Interviewer: What is the target?

Designer: A Pedobacter protein annotated as containing a type II toxin-antitoxin system antitoxin SocA domain. The sequence may cover just one domain.

Interviewer: Here is the target: MNQISKMAVHPKIPPFDYIVSKLKAWHSDLNPNNDADDLSKLKIMKLLFFVVAISSNRDQEGLLQTFDNFMALPYGHVESDIYANIDNSESYLFNDISLNLKPNSQPTDVDIELKDTIDNAINKLRLANQNLINYRAFDLVDISHKWQSWKTMYSLARKSGRYSMVIPKEMIMTELKTFVL

And the starting design, a 67-residue minibinder: MIPLEFLKVVLKFIVKAYKSGELSKDITIKVLEFLLDLVEENMDTSDPDVKKFIKKVEKVKKEVESD

Predicted complex (target, then binder):
């Protein structure tokens, strides 16, 4: 008798939208007199990787438990499920320029423990580089290219005649992490 | 310096990709040769654990070649 009034989205989308909301808030904190931003799709995808990676270490998957499908692509680490489903964001419209709100958004609730993990990751990332949110998208790509996980797996992709290859999450968990040019 | 554990993860991934059909025989051999190059460029090849890993990669390569 009762029907679901809203189509289910990919389960990674609600926590991704929560991350995006925190990235927007971070941008606004550093740019308080300007409603405009430069949070392009490429920039958000790069920042997603940094948030997920900083949440992890040798002993803990952190957000890699949720965002578990990173690939090495020409423009760095890309979460393939988010990339494939990003137009189904409940709260945001993404383009090559800036972040826009979707009209009449009805976001799906995110589990409190997952929100806490995301908040902690964002705070760690802000402490690691307070100005990272203001970097240009291709500066973030350049940072991602320094990571041994990308270097190794992208080199393997090219040796196999491909432009992408899955990155084992253990590489991201255990490598030296950098968030600066 | 790349930790040996990192390269062990890479080897496990290559074998899985070959067995699943994601990598062809010829490409798997090239990728295993690249892994050996990484070891020689980044590791102390006099270390017994590194020598053991090199032998394991060479054994996997021979098994792929003989398929």
């Amino acid at each position: 008798m009762n029907q679901i009034s809203k189509m289910a989205v990919h389960p990674k989308i609600p926590p991704f939208d929560y991350i995006v909301s925190k990235l927007k808030a971070w941008h606004s904190d550093l740019n308080p007199n300007n409603d405009a931003d430069d949070l392009s799709k490429l920039k958000i995808m790069k920042l997603l990787f940094f948030v997920v990676a900083i949440s992890s270490n040798r002993d803990q998957e952190g957000l890699l438990q949720t965002f578990d499908n990173f690939m090495a692509l020409p423009y760095g680490h890309v979460e393939s499920d988010i990339y494939a489903n990003i137009d189904n964001s409940e709260s945001y419209l993404f383009n090559d320029i800036s972040l826009n709100l979707k009209p009449n958004s009805q976001p799906t609730d995110v589990d409190i423990e997952l929100k806490d993990t995301i908040d902690n990751a964002i705070n760690k990332l802000r402490l690691a580089n307070q100005n990272l949110i203001n970097y240009r998208a291709f500066d973030l790509v350049d940072i991602s290219h320094k990571w041994q996980s990308w270097k190794t797996m992208y080199s393997l992709a090219r040796k196999s005649g491909r432009y992408s290859m899955v990155i084992p999450k253990e590489m991201i968990m255990t490598e030296l992490k950098t968030f600066v040019l | 310096m790349i930790p040996l554990e990192f390269l062990k993860v890479v080897l496990k991934f290559i074998v899985k990709a070959y067995k699943s059909g994601e990598l062809s025989k010829d490409i798997t051999i090239k990728v295993l040769e690249f892994l050996l190059d990484l070891v020689e460029e980044n590791m102390d090849t006099s270390d017994p654990d590194v020598k053991k890993f090199i032998k394991k990669v060479e054994k996997v390569k021979k098994e792929v070649e003989s398929d």

Where do they meet?

Designer: Near the target's C-terminus, on helical residues including Q148, M153, L156, K159, S160, E170 and M171, and loop residues including R162, M165, V166 and P168. The binder mainly uses its first two helices. All structures and binding outcomes here are computed, not measured.

Interviewer: Take F13W. In the binder's first helix, F13 rests against target M153, M165, V166 and P168. Does the swap favour or disfavour binding?

Designer: It's predicted to disfavour binding. No reliable bound arrangement emerges, so I can only infer that tryptophan is too bulky for this hydrophobic patch. We keep the starting design.

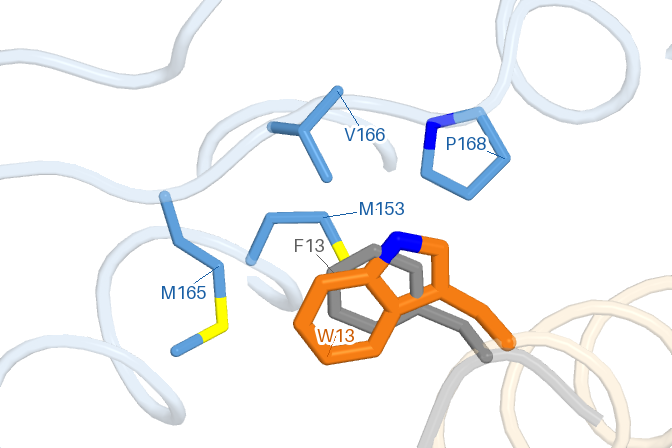
F13W beside target M153, M165, V166 and P168, with the old side chain gray, the new one orange and target residues blue. Here and below, any dashes link polar atoms that lie close in one sampled model; some don't hold up in repeat predictions, and the text doesn't count them.

Interviewer: Binder F6, in the same helix, lies against target Q148 and M171. Does F6D strengthen or weaken the complex?

Designer: It weakens the predicted complex, and the binder's placement becomes uncertain. Aspartate probably can't replace a ring's nonpolar packing, and its charge would sit near target E175. F6 stays.

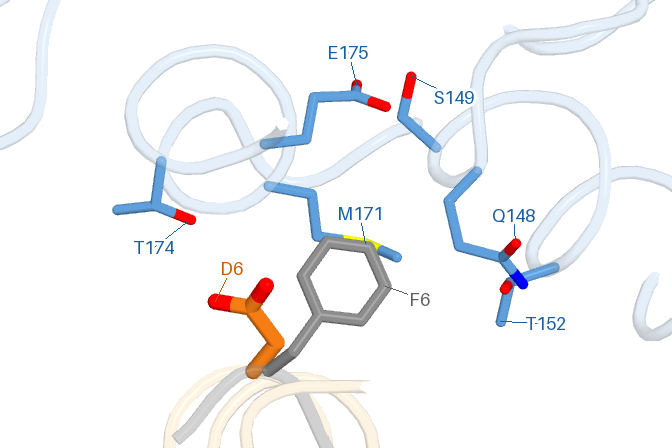
F6D laid onto the earlier design's pose, with target Q148, M171 and E175 among the residues drawn.

Interviewer: Binder M43 is in a loop, with no consistent target contact. Is M43H neutral?

Designer: No, it's predicted to be beneficial, and it becomes the working design. H43 has no consistent contact either. Target M171 now meets binder V9 instead of V10, but that doesn't really explain the gain.

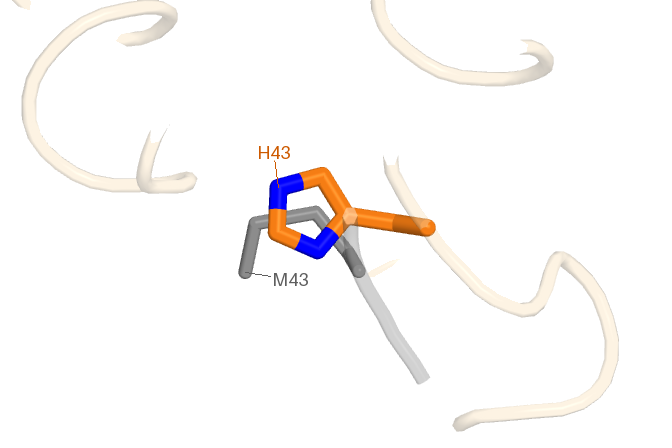
M43H, with no target residue close enough to draw.

Interviewer: Binder F6 now touches target Q148, S149, M171 and E175. Binder L23, in a loop, grazes R162, and F34, in the second helix, covers S155, L156 and K159. Would F6I+L23E+F34L hurt binding?

Designer: Yes, it's predicted to hurt, so none is kept. I6 meets target T152 and M171, and L34 meets K159 and S160. E23 forms a salt bridge with R162, but binder E22 loses its own. Binder P3 and L38 gain contacts, while F13 loses M165 and I14 loses L156. Removing two rings may cost useful packing, though I can't single out one swap.

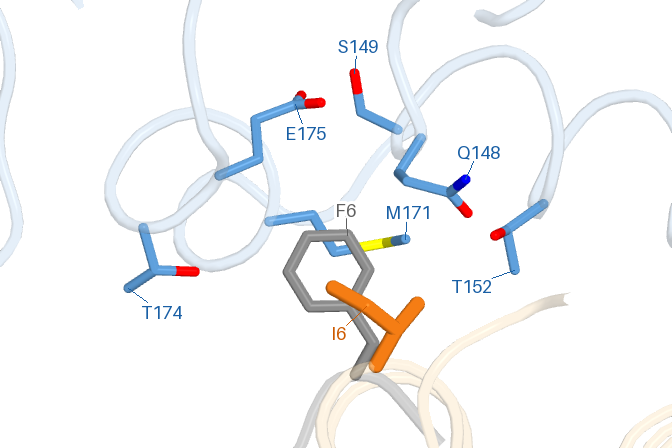
F6I, with target Q148, T152, M171 and E175 among its neighbours.

Interviewer: Binder F13 currently contacts target M153, L156, M165, V166 and P168. Does F13V gain or lose affinity?

Designer: It gains a great deal of predicted affinity and becomes the working design. Valine keeps all those partners except L156, which binder V10 picks up, and binder V31 reaches K159. Given the tryptophan result, I infer that a compact hydrophobic residue lets the helix settle better.

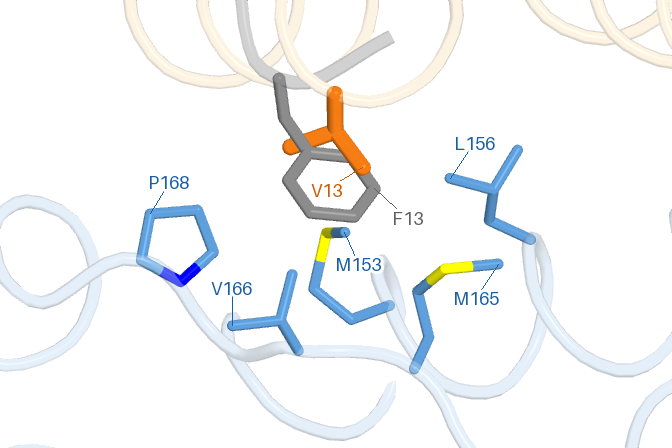
F13V among target M153, L156, M165, V166 and P168.

Interviewer: Binder I2, in the N-terminal loop, only brushes target Q148 and T152. Does I2R favour or disfavour binding?

Designer: The prediction strongly disfavours it, so I2 stays. Arginine lies against target T152 and hydrogen-bonds to it, but binder V13 loses V166. Perhaps the new interaction at the edge shifts the helix off its central patch.

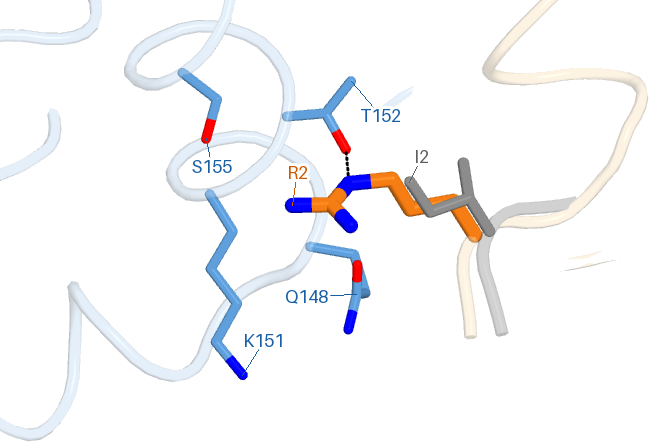
I2R near target Q148, K151, T152 and S155.

Interviewer: Binder V10 leans on target L156 from the first helix. Does V10L strengthen or weaken the complex?

Designer: It greatly weakens the modelled complex and is dropped. Leucine touches target T152 and M153 as well as L156, yet binder V9 loses E170, and V13 loses M165 and V166. The longer side chain probably props the helix away from the surface.

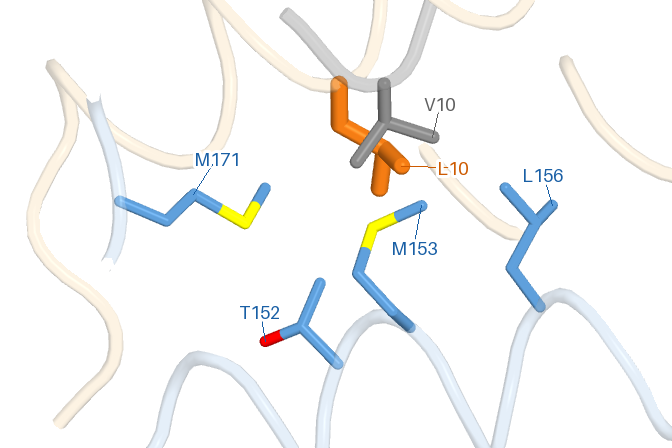
V10L with target T152, M153, L156 and M171.

Interviewer: Binder V9 contacts target P168, E170 and M171. V13 sits on M153, M165, V166 and P168, and loop residue E22 skims R162. Is V9S+V13A+E22A neutral?

Designer: No, it's predicted to be very detrimental, with no dependable bound arrangement. Shrinking both valines plausibly removes too much hydrophobic surface, although the three effects can't be separated. The working design stands.

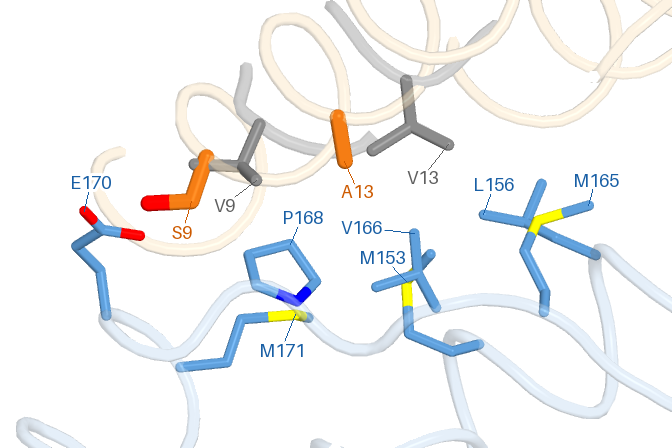
V13A and V9S, with target M153, M165, V166, P168, E170 and M171 among the residues shown.

Interviewer: Binder I14, also in the first helix, touches target L156. Would I14L hurt?

Designer: Yes, it's predicted to hurt badly, so I14 remains. Leucine still meets L156, but binder V13 loses V166. The two side chains are isomers, so the branching pattern likely matters to how the helix sits.

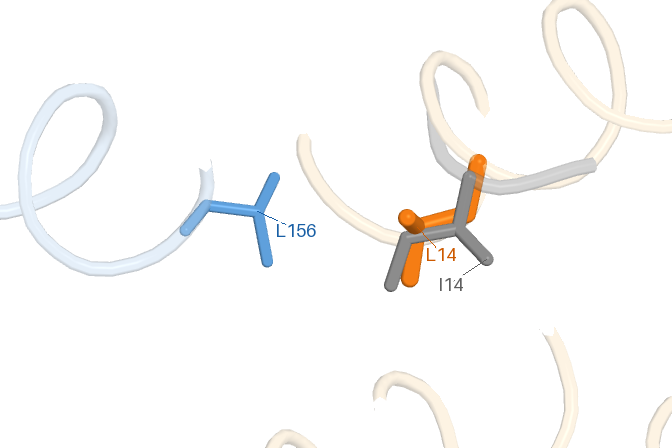
I14L next to target L156.

Interviewer: In the binder's second helix, K30 lies against target K159. Does K30D gain or lose affinity?

Designer: It gains predicted affinity, and we carry it forward. Aspartate makes only glancing contact with K159, with no salt bridge seen. Relief of repulsion between two lysines is a reasonable guess.

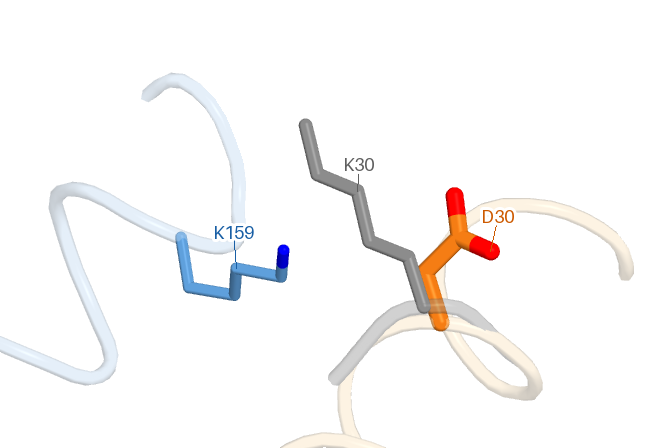
K30D next to target K159.

Interviewer: Binder E22 now forms a salt bridge with target R162, I27 in the second helix rests on S160, and D30 grazes K159. Does E22R+I27R+D30F favour or disfavour binding?

Designer: It's computed to disfavour binding heavily, and we discard it. R22 has a backbone hydrogen bond to R162 in place of the salt bridge. R27 touches S160 and hydrogen-bonds to K159's backbone, and F30 lies against K159. Binder L23 gains S160, while F34 loses L156. Trading two acids away and adding two arginines probably suits this positive region poorly.

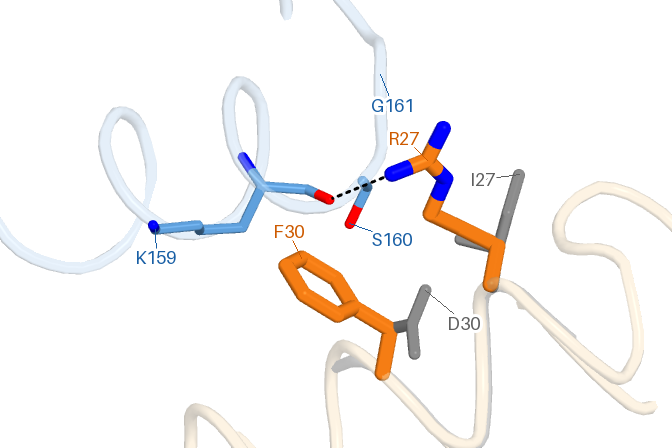
I27R and D30F beside target K159, S160 and G161.

Interviewer: Binder E5, early in the first helix, makes no lasting target contact. Does E5P strengthen or weaken the complex?

Designer: Neither, in the prediction, so E5 stays. Proline makes no lasting contact either. It's often tolerated in a helix's first turn, which may explain this.

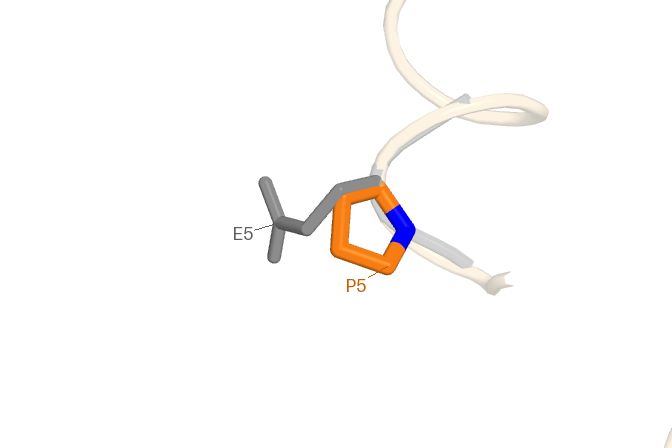
E5P, with no target residue near enough to show.

Interviewer: Binder V9 now touches target P168 and M171, V10 touches L156, and I27 touches S160. Is V9L+V10A+I27M neutral?

Designer: No, it's predicted to be beneficial, and all three enter the working design. L9 adds target E170 to P168 and M171. A10 just brushes M153, L156 and M171, and M27 keeps S160. More reach at 9 and less bulk at 10 may seat the helix better, but this step can't divide the credit.

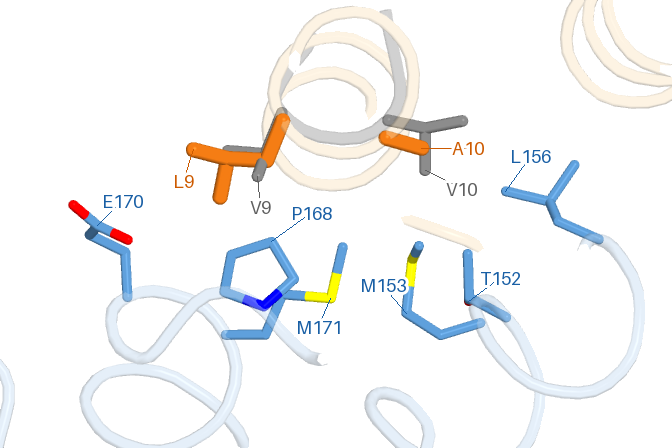
V9L and V10A, with target M153, L156, P168, E170 and M171 among the residues drawn.

Interviewer: Binder P3, in the N-terminal loop, grazes target Q148. E5 has no regular partner, and L9 spans P168, E170 and M171. Would P3T+E5P+L9V hurt?

Designer: Yes, it's expected to hurt considerably, and none is kept. T3 nestles against Q148 with hydrogen bonds, binder M1 also hydrogen-bonds to Q148, and I2 meets K151 and T152. P5 stays out of contact and V9 keeps leucine's partners. But binder V13 loses M153, M165 and V166. As with I2R, contacts at the tip seem to come at the centre's expense.

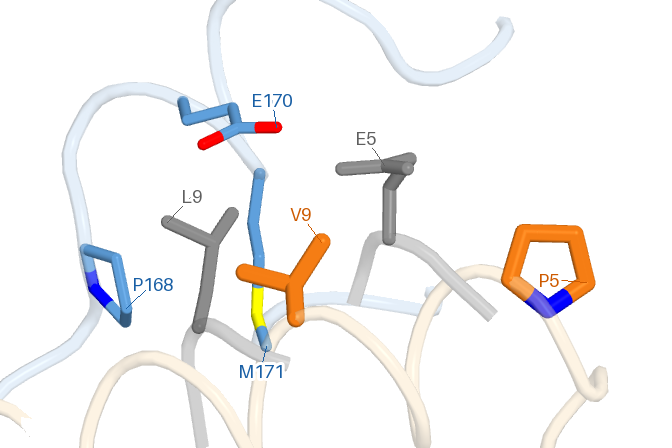
L9V and E5P, with target P168, E170 and M171.

Interviewer: Binder L9 has those same partners, A10 lightly touches target M153, L156 and M171, and V15, in the same helix, has no stable contact. Does L9V+A10V+V15T gain or lose affinity?

Designer: It loses much predicted affinity, so the working design holds. V9 retains P168, E170 and M171, V10 rests on L156, and T15 remains without a partner. The contacts explain little. Undoing the size changes at 9 and 10 may matter, but so may V15T.

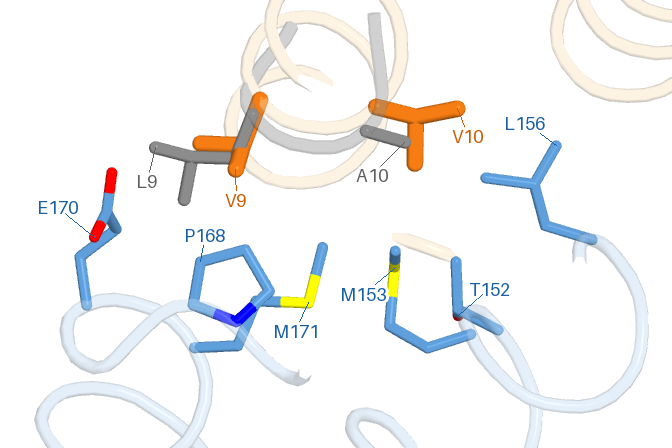
L9V and A10V, with target L156, P168, E170 and M171 among the residues shown.

Interviewer: Does L9V alone, where the binder's leucine meets target P168, E170 and M171, favour or disfavour binding?

Designer: It's predicted to disfavour binding, so L9 stays. Valine keeps P168 and M171 but misses E170, suggesting that leucine's reach helps. The loss is smaller than in either combination containing L9V, so the accompanying swaps probably added costs there.

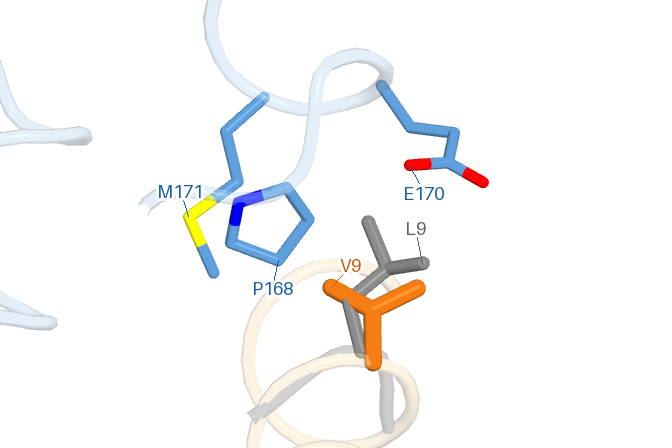
L9V beside target P168, E170 and M171.

Interviewer: Binder E5 still has no regular target partner. In this working design, does E5P strengthen or weaken the complex?

Designer: Neither, as modelled, and we keep E5. Proline again makes no lasting contact, so the position appears tolerant.

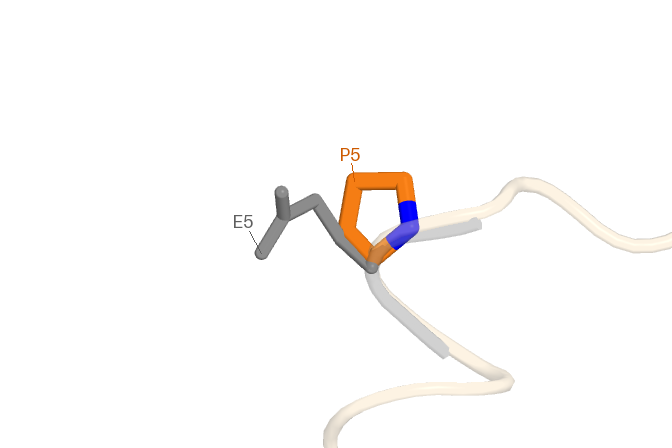
E5P, with no target residue within drawing range.

Interviewer: Which design comes out best overall?

Designer: The one carrying V9L+V10A+F13V+I27M+K30D+M43H. Its interface is confidently modelled, and its predicted binding is far better than the start's.

Its sequence is: MIPLEFLKLALKVIVKAYKSGELSKDMTIDVLEFLLDLVEENHDTSDPDVKKFIKKVEKVKKEVESD

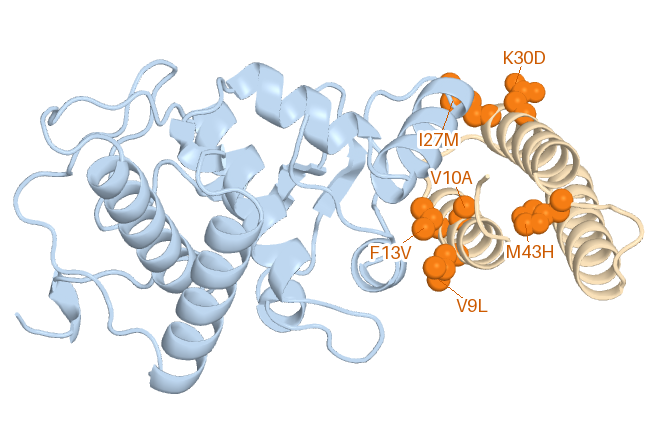
The final complex, with the target pale blue, the binder pale orange and side chains that differ from the start as orange spheres.

Interviewer: What does this target want from a binder?

Designer: The predictions favour closely fitted hydrophobic residues along the first helix. That means a compact valine at binder position 13 against target M153, M165, V166 and P168, leucine at 9 against P168, E170 and M171, and isoleucine at 14 against L156. They favour keeping phenylalanine at 6, by Q148 and M171, and a small residue at 10, although alanine was never tested alone.

On the second helix, binder M27, V31 and F34 cover the target's surface from S155 to S160. Near target K159 and R162, the predictions favour aspartate at 30 and, less certainly, keeping glutamate at 22.

They argue against extra bulk at 10 or 13, aspartate at 6, positive charge facing K159 and R162, and N-terminal hydrogen bonds that come with losing V13's hold on the hydrophobic patch.